Side-chain edits to a minibinder against a bacterial F-box associated domain-containing protein

The binder covers a surface formed by one face of a helix, a short loop and the strand that follows, on a bacterial F-box associated domain-containing protein. The binder itself is a helical protein of 94 residues. All structures and binding effects described here are computed, not measured.

Target sequence: MAKFRAIHTIELKFDVDREEFEQFMLKEFLPAIKALPGCMDAELLRGYKGDLPGVARSKVDYAWITLWESVEANNKVWSRDGKHYTPESIMRVNAKLYHYAVNYTLVGGFEVVEG

Starting binder sequence: MKKEVKKLLKEAREVLKKAYDLLNDKDQPQNDEYENKLIFTKGSLMYVLFELIDQLEEAVKEGEDTKEIEKAIKKIKKAIKKVIKALKEYYKSQ

Predicted complex (target, then binder):
Amino acid sequence: MAKFRAIHTIELKFDVDREEFEQFMLKEFLPAIKALPGCMDAELLRGYKGDLPGVARSKVDYAWITLWESVEANNKVWSRDGKHYTPESIMRVNAKLYHYAVNYTLVGGFEVVEG
Amino acid sequence: MKKEVKKLLKEAREVLKKAYDLLNDKDQPQNDEYENKLIFTKGSLMYVLFELIDQLEEAVKEGEDTKEIEKAIKKIKKAIKKVIKALKEYYKSQ
């Protein structure tokens, strides 16, 4: 059964302390996501904004990526009664993300292609 | 009143103003940008609600006046319901 990755991007509000946001994500948000059934991993990625000529620059401030046992495992967590649903166990941390963000986008979900 | 509570009550008023400005704007096009504004407004209201509940619990524990916090919570909950309703109406119209 194919593993599944979900990718979100985040643009921060102008006056947000970036270290504070990173600590929130690493110590509160991502651990709560990792505790969800079928979640195998969750990572925070800082958008590259440097000048190295061989490295693509990010248009967004951050991304966070999850790995799930399957698309079905991901759906079981994030839906109820045929609709998108935020689990109660993460409602507070999910809401706190909007305190930091000016834009928050689901890029998409991707099934892992195995060799 | 604690500085933390004053700051949170100010944030609550600001998010409420944004919410009602959005909901009452009869010239607002109902496009992807409108949907995004509703979603972000709901998230911001939820954040403030949870912070107000935490401050209410602290004020009760310390025997402090809770009336301003309670009033803000009622207003935030009402706004959340209206934003959810607006989202439902938006999705029906699509």

At the start, the binder's second helix forms the interface. Its Ile39 and Phe40 lie against target Tyr98, with Phe40 also reaching the strand. Binder Tyr47 and Phe50 rest along the target helix, and Asp54 forms a salt bridge with target Arg92. Each mutant is compared with the parent sequence, the best design so far.

The first mutant, S44H, leaves computed binding about the same. Binder Ser44 only grazes target Tyr98, whereas histidine rests against it, and binder Glu11 gains a hydrogen bond to target His99. These added contacts bring no clear benefit, so the starting design remains the parent sequence.

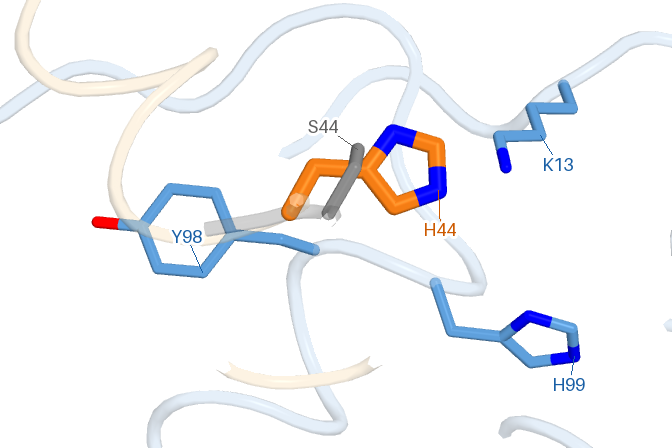
S44H beside target Lys13, Tyr98 and His99, with the old side chain in gray, the new one in orange and target residues in blue. Here and below, any dashes link polar atoms that lie close in one sampled model; the text follows the consensus of the predictions, so the two can differ.

Y20F/S44W is a better predicted binder. Binder position 20 has no steady target contact with either ring. Trp44 reaches target Lys13, and the bond from binder Glu11 to target His99 appears again. A broad indole can cover the hydrocarbon part of a lysine, which may explain the gain, although neither edit is tested alone. Both enter the parent sequence.

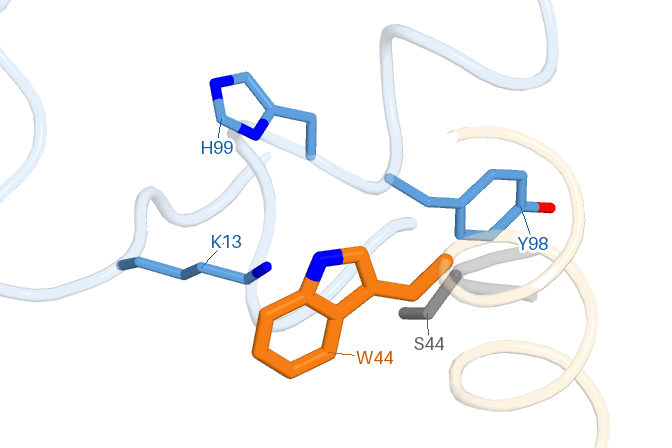
S44W with target Lys13, Tyr98 and His99.

With I39R, predicted affinity increases. In this parent, binder Ile39 only brushes target Tyr98, and arginine makes similarly faint contact with target His84 and Tyr98. Such light contacts do not explain the gain. Arg39 is carried forward.

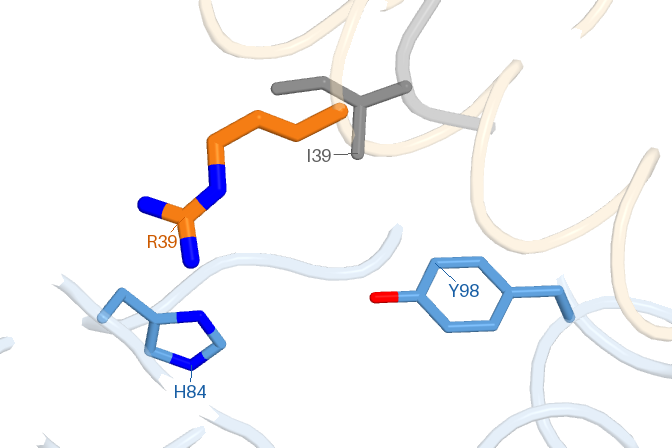
I39R near target His84 and Tyr98.

F40W sends computed binding sharply down. Like binder Phe40, tryptophan lies against target Tyr98 and the stretch from Ala101 to Tyr104, and it adds hydrogen bonds to the backbone of Ala101 and Val102. The contacts alone suggest no loss, but the larger ring may fit only with strain. The parent sequence is unchanged.

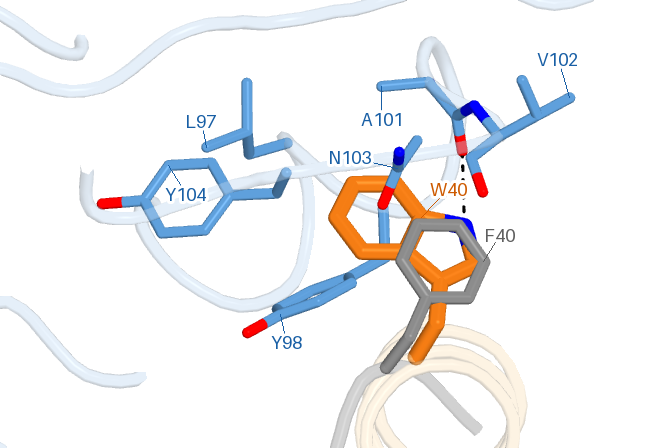
F40W with target Leu97, Tyr98 and Ala101 through Tyr104.

The mutant R39K/Y47E is far inferior by the score and is dropped. Binder Lys39 just skims target Tyr98. Binder Tyr47 lies across target Ala95, Lys96 and His99, while glutamate trades Lys96 for Tyr98. The binder also loses its Glu11 bond to His99 and its Trp44 contact with Lys13, and its Lys88 comes near the like charge of target Lys83. Replacing an aromatic ring with a carboxylate, which is costly to shield from water, plausibly hurts, but the two edits are not separated.

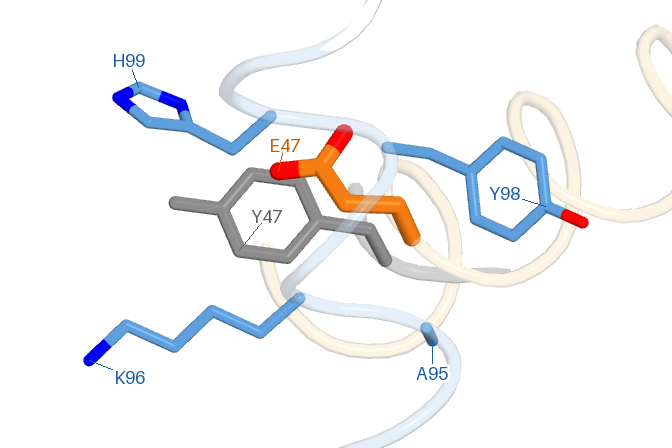
Y47E against target Ala95, Lys96, Tyr98 and His99.

F50V is expected to reduce affinity greatly. Binder Phe50 spans target Met91, Arg92 and Ala95, but valine reaches only Arg92. The short, branched side chain probably leaves the nonpolar surface of the methionine and alanine uncovered. Phe50 stays.

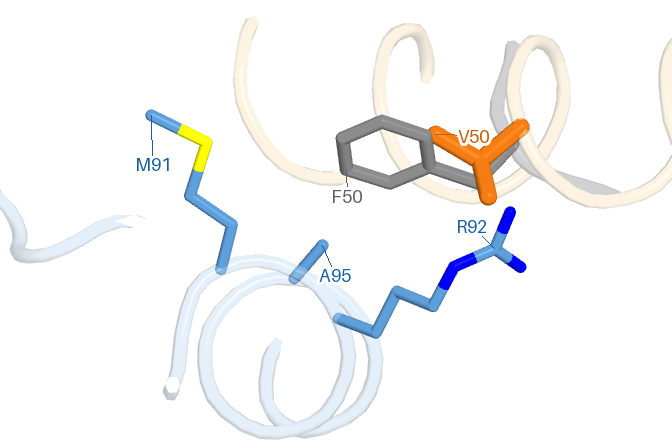
F50V beside target Met91, Arg92 and Ala95.

For W44I/F50W, predicted affinity decreases steeply. Binder Ile44 keeps target Tyr98, which Trp44 also touches in this parent, but loses Lys13. Binder Trp50 meets the same residues as phenylalanine, and Glu51 gains a salt bridge to target Arg92. Either edit could be responsible, and neither is kept.

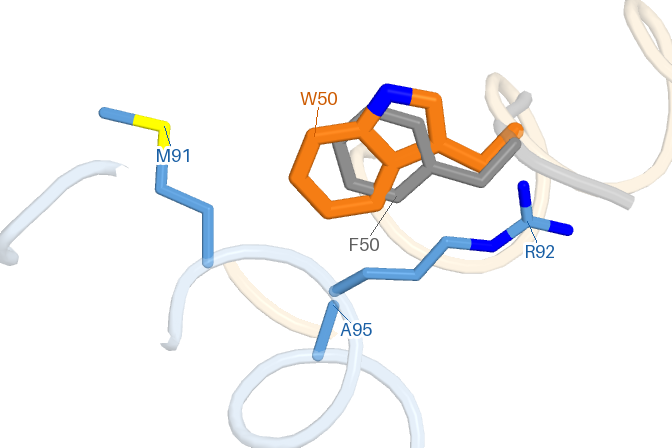
F50W, from the W44I/F50W mutant, with target Met91, Arg92 and Ala95.

On its own, F50W gives a poorer predicted binder and is set aside. Tryptophan still covers target Met91, Arg92 and Ala95 and adds a backbone hydrogen bond to Arg92, while the salt bridge from binder Glu51 returns. The site may simply suit the shape of a phenyl ring better. The loss is smaller than with W44I/F50W, suggesting that W44I adds a cost in that pair.

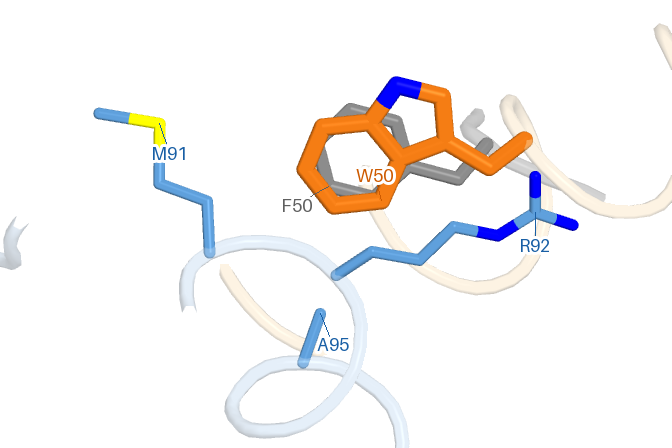
F50W alone, with target Met91, Arg92 and Ala95.

Computed binding goes down a long way with E11W/Y47F. In the parent sequence, binder Glu11 forms a salt bridge with target Lys13 and a hydrogen bond to His99, whereas tryptophan merely leans on His99. Binder Phe47 retains the packing partners of tyrosine. This points to the lost polar contacts, though the missing hydroxyl may also matter. Both edits are discarded.

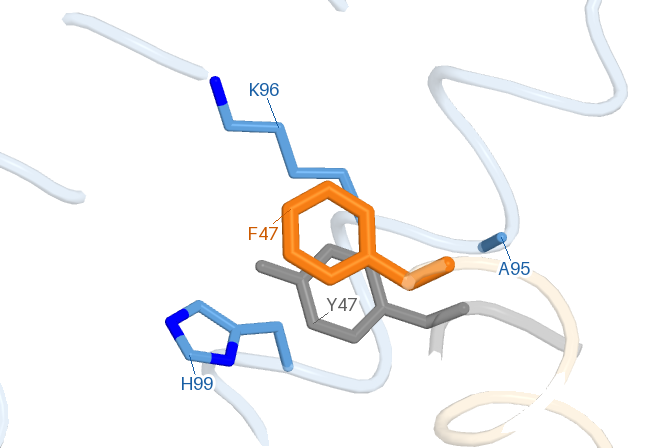
Y47F next to target Ala95, Lys96 and His99.

E11Y/F50W is a much poorer predicted binder, so the parent sequence stands. Binder Tyr11 touches target His99 and hydrogen bonds to it, but has no charge to pair with Lys13. Binder Trp50 keeps its usual neighbors, and Glu51 again pairs with target Arg92. Since F50W alone costs less, the acid at position 11 seems to offer something that a neutral hydrogen-bonding group cannot.

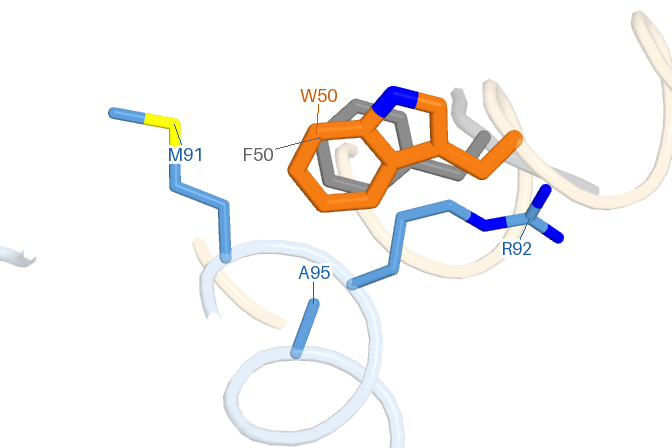
F50W, from the E11Y/F50W mutant, with target Met91, Arg92 and Ala95.

Predicted affinity decreases with F40Q/W44V. Binder Gln40 packs against just Tyr98 and Asn103 of the target, but its amide hydrogen bonds to the backbone of Val102 and Tyr104. Binder Asn36 gains a bond to target Asn103, while Val44 touches Tyr98 without reaching Lys13. The new polar contacts may not repay the loss of both aromatic side chains, and the mutant is left behind.

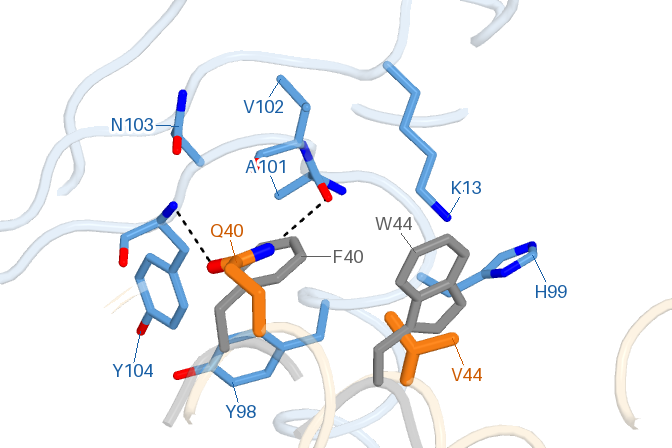
F40Q/W44V among target Lys13, Tyr98, His99 and Ala101 through Tyr104.

By the score, F40I/Y47S is far inferior. Binder Ile40 retains the partners of phenylalanine except target Ala101, and Asn36 again bonds to target Asn103. Binder Ser47 touches only Ala95, giving up Lys96 and His99. Uncovering that part of the target helix is a likely cause, though this pair alone cannot establish it. The parent sequence stays as it is.

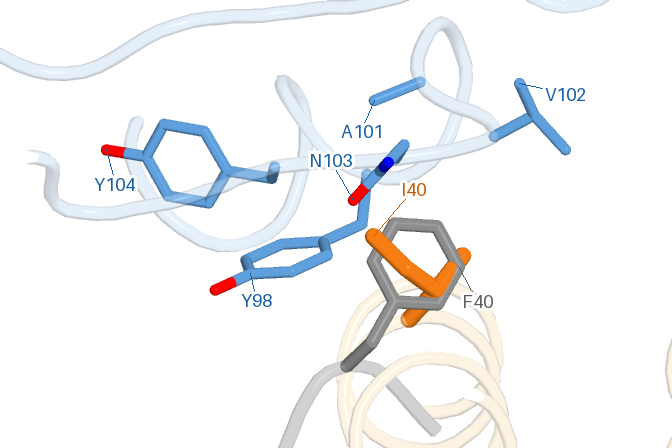
F40I with target Tyr98 and Ala101 through Tyr104.

E11R/D54A is expected to reduce affinity severely and is not adopted. The edits remove the binder acids that pair with target Lys13 and Arg92, and one reverses the charge. No reliable bound arrangement emerges for this mutant, so its contacts cannot be read. Lost charge complementarity is a reasonable inference, with each edit's share unknown.

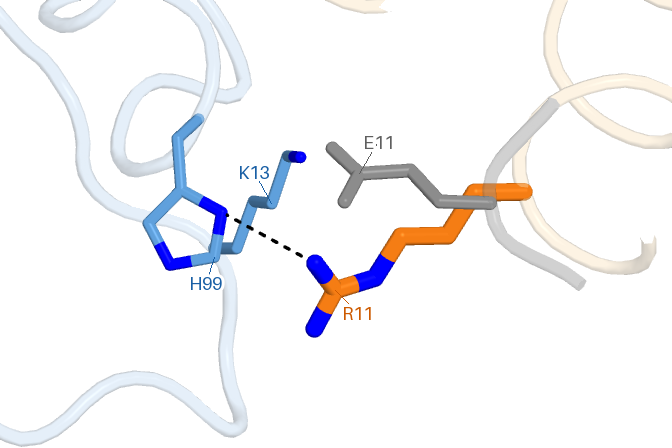
E11R with target Lys13 and His99.

With R39I/F40I, computed binding goes up. Binder position 39 returns to its original isoleucine, which grazes target Tyr98. Binder Ile40 sits against only Tyr98 and Asn103, and Asn36 gains its hydrogen bond to target Asn103. A smaller residue at position 40 may let Asn36 approach the strand, although that bond also appears in mutants that fare poorly. This mutant becomes the parent sequence. It differs from the earlier Y20F/S44W parent only by F40I, so that edit is favorable when position 39 is isoleucine.

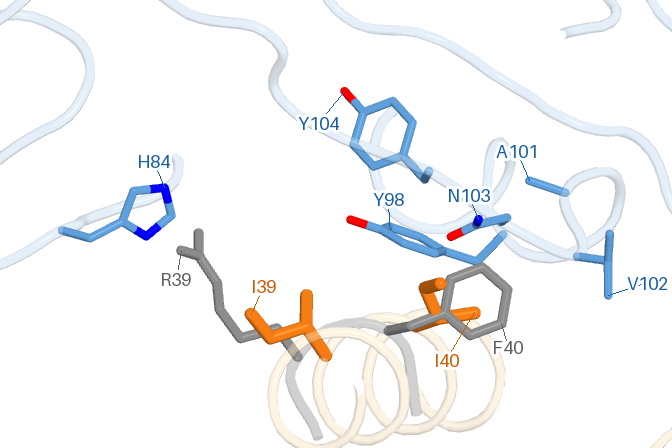
R39I/F40I with target His84, Tyr98 and Ala101 through Tyr104.

G43R is inferior by the score. Binder Gly43 makes only glancing contact with target Ala95 and Tyr98, while arginine lies against Tyr98 and hydrogen bonds to it. Confining a long, charged side chain between the helices may cost more than these contacts return. Glycine is retained.

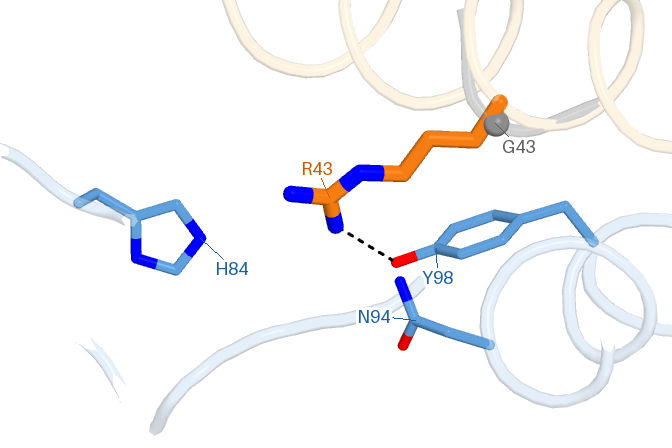
G43R near target His84, Asn94 and Tyr98.

Predicted affinity decreases markedly for I40V/Y47M. Binder Val40 keeps target Tyr98 and Asn103 and adds Tyr104, while Met47 exchanges Lys96 for Tyr98. Binder Trp44 shifts from target Lys13 to Val102, Glu11 loses its bond to His99, and binder Lys88 nears target Lys83. Much of this echoes the mutant containing Y47E, suggesting that Tyr47 helps set how the binder sits. Neither edit is carried forward.

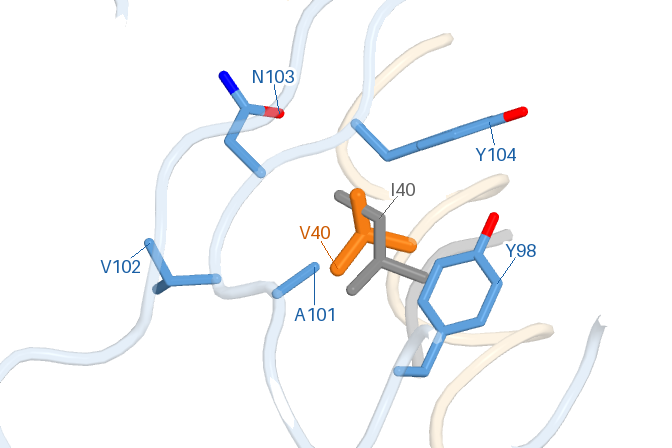
I40V with target Tyr98 and Ala101 through Tyr104.

G43L/F50V makes a far poorer predicted binder and does not replace the parent sequence. Binder Leu43 settles against target Tyr98, but Val50 again loses Met91 and Ala95. F50V alone causes a large drop in an earlier parent, so it could account for this one, leaving the effect of leucine uncertain.

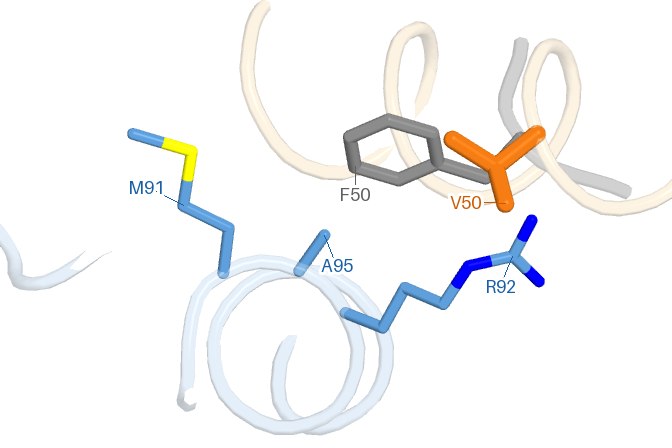
F50V, from the G43L/F50V mutant, with target Met91, Arg92 and Ala95.

The best design overall is the one produced by R39I/F40I. It differs from the start by Y20F/F40I/S44W, is a far better predicted binder, and has a confidently modelled interface.

Final binder sequence: MKKEVKKLLKEAREVLKKAFDLLNDKDQPQNDEYENKLIITKGWLMYVLFELIDQLEEAVKEGEDTKEIEKAIKKIKKAIKKVIKALKEYYKSQ

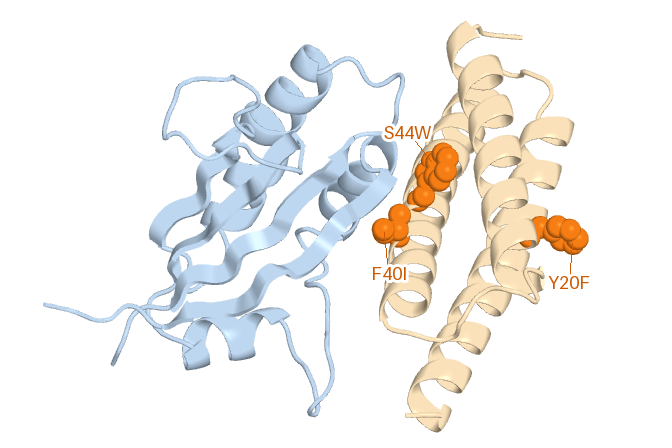
The final complex, with the target in pale blue, the binder in pale orange and the side chains changed by Y20F/F40I/S44W as orange spheres.

Against this target, the predictions favor a row of aromatic side chains on the binder's second helix: Trp44 against target Lys13 and Tyr98, Tyr47 across Ala95, Lys96 and His99, and Phe50 over Met91, Arg92 and Ala95. Near the strand, they favor a medium-sized nonpolar residue, isoleucine, at binder position 40, with Asn36 hydrogen bonding to target Asn103 and the backbone of Tyr104. They also support keeping the binder's acids, Glu11 by target His99 and Asp54 by Arg92. The evidence for positions 11, 47 and 54, and for Trp44, comes from paired edits and is less direct.

The predictions disfavor tryptophan at binder position 40, either valine or tryptophan at 50, and arginine at 43, as well as mutants that replace Tyr47, shrink Trp44 or remove those acids. Extra hydrogen bonds and salt bridges often accompany lower computed binding here, so a side chain's fit appears to matter more than the contacts it adds.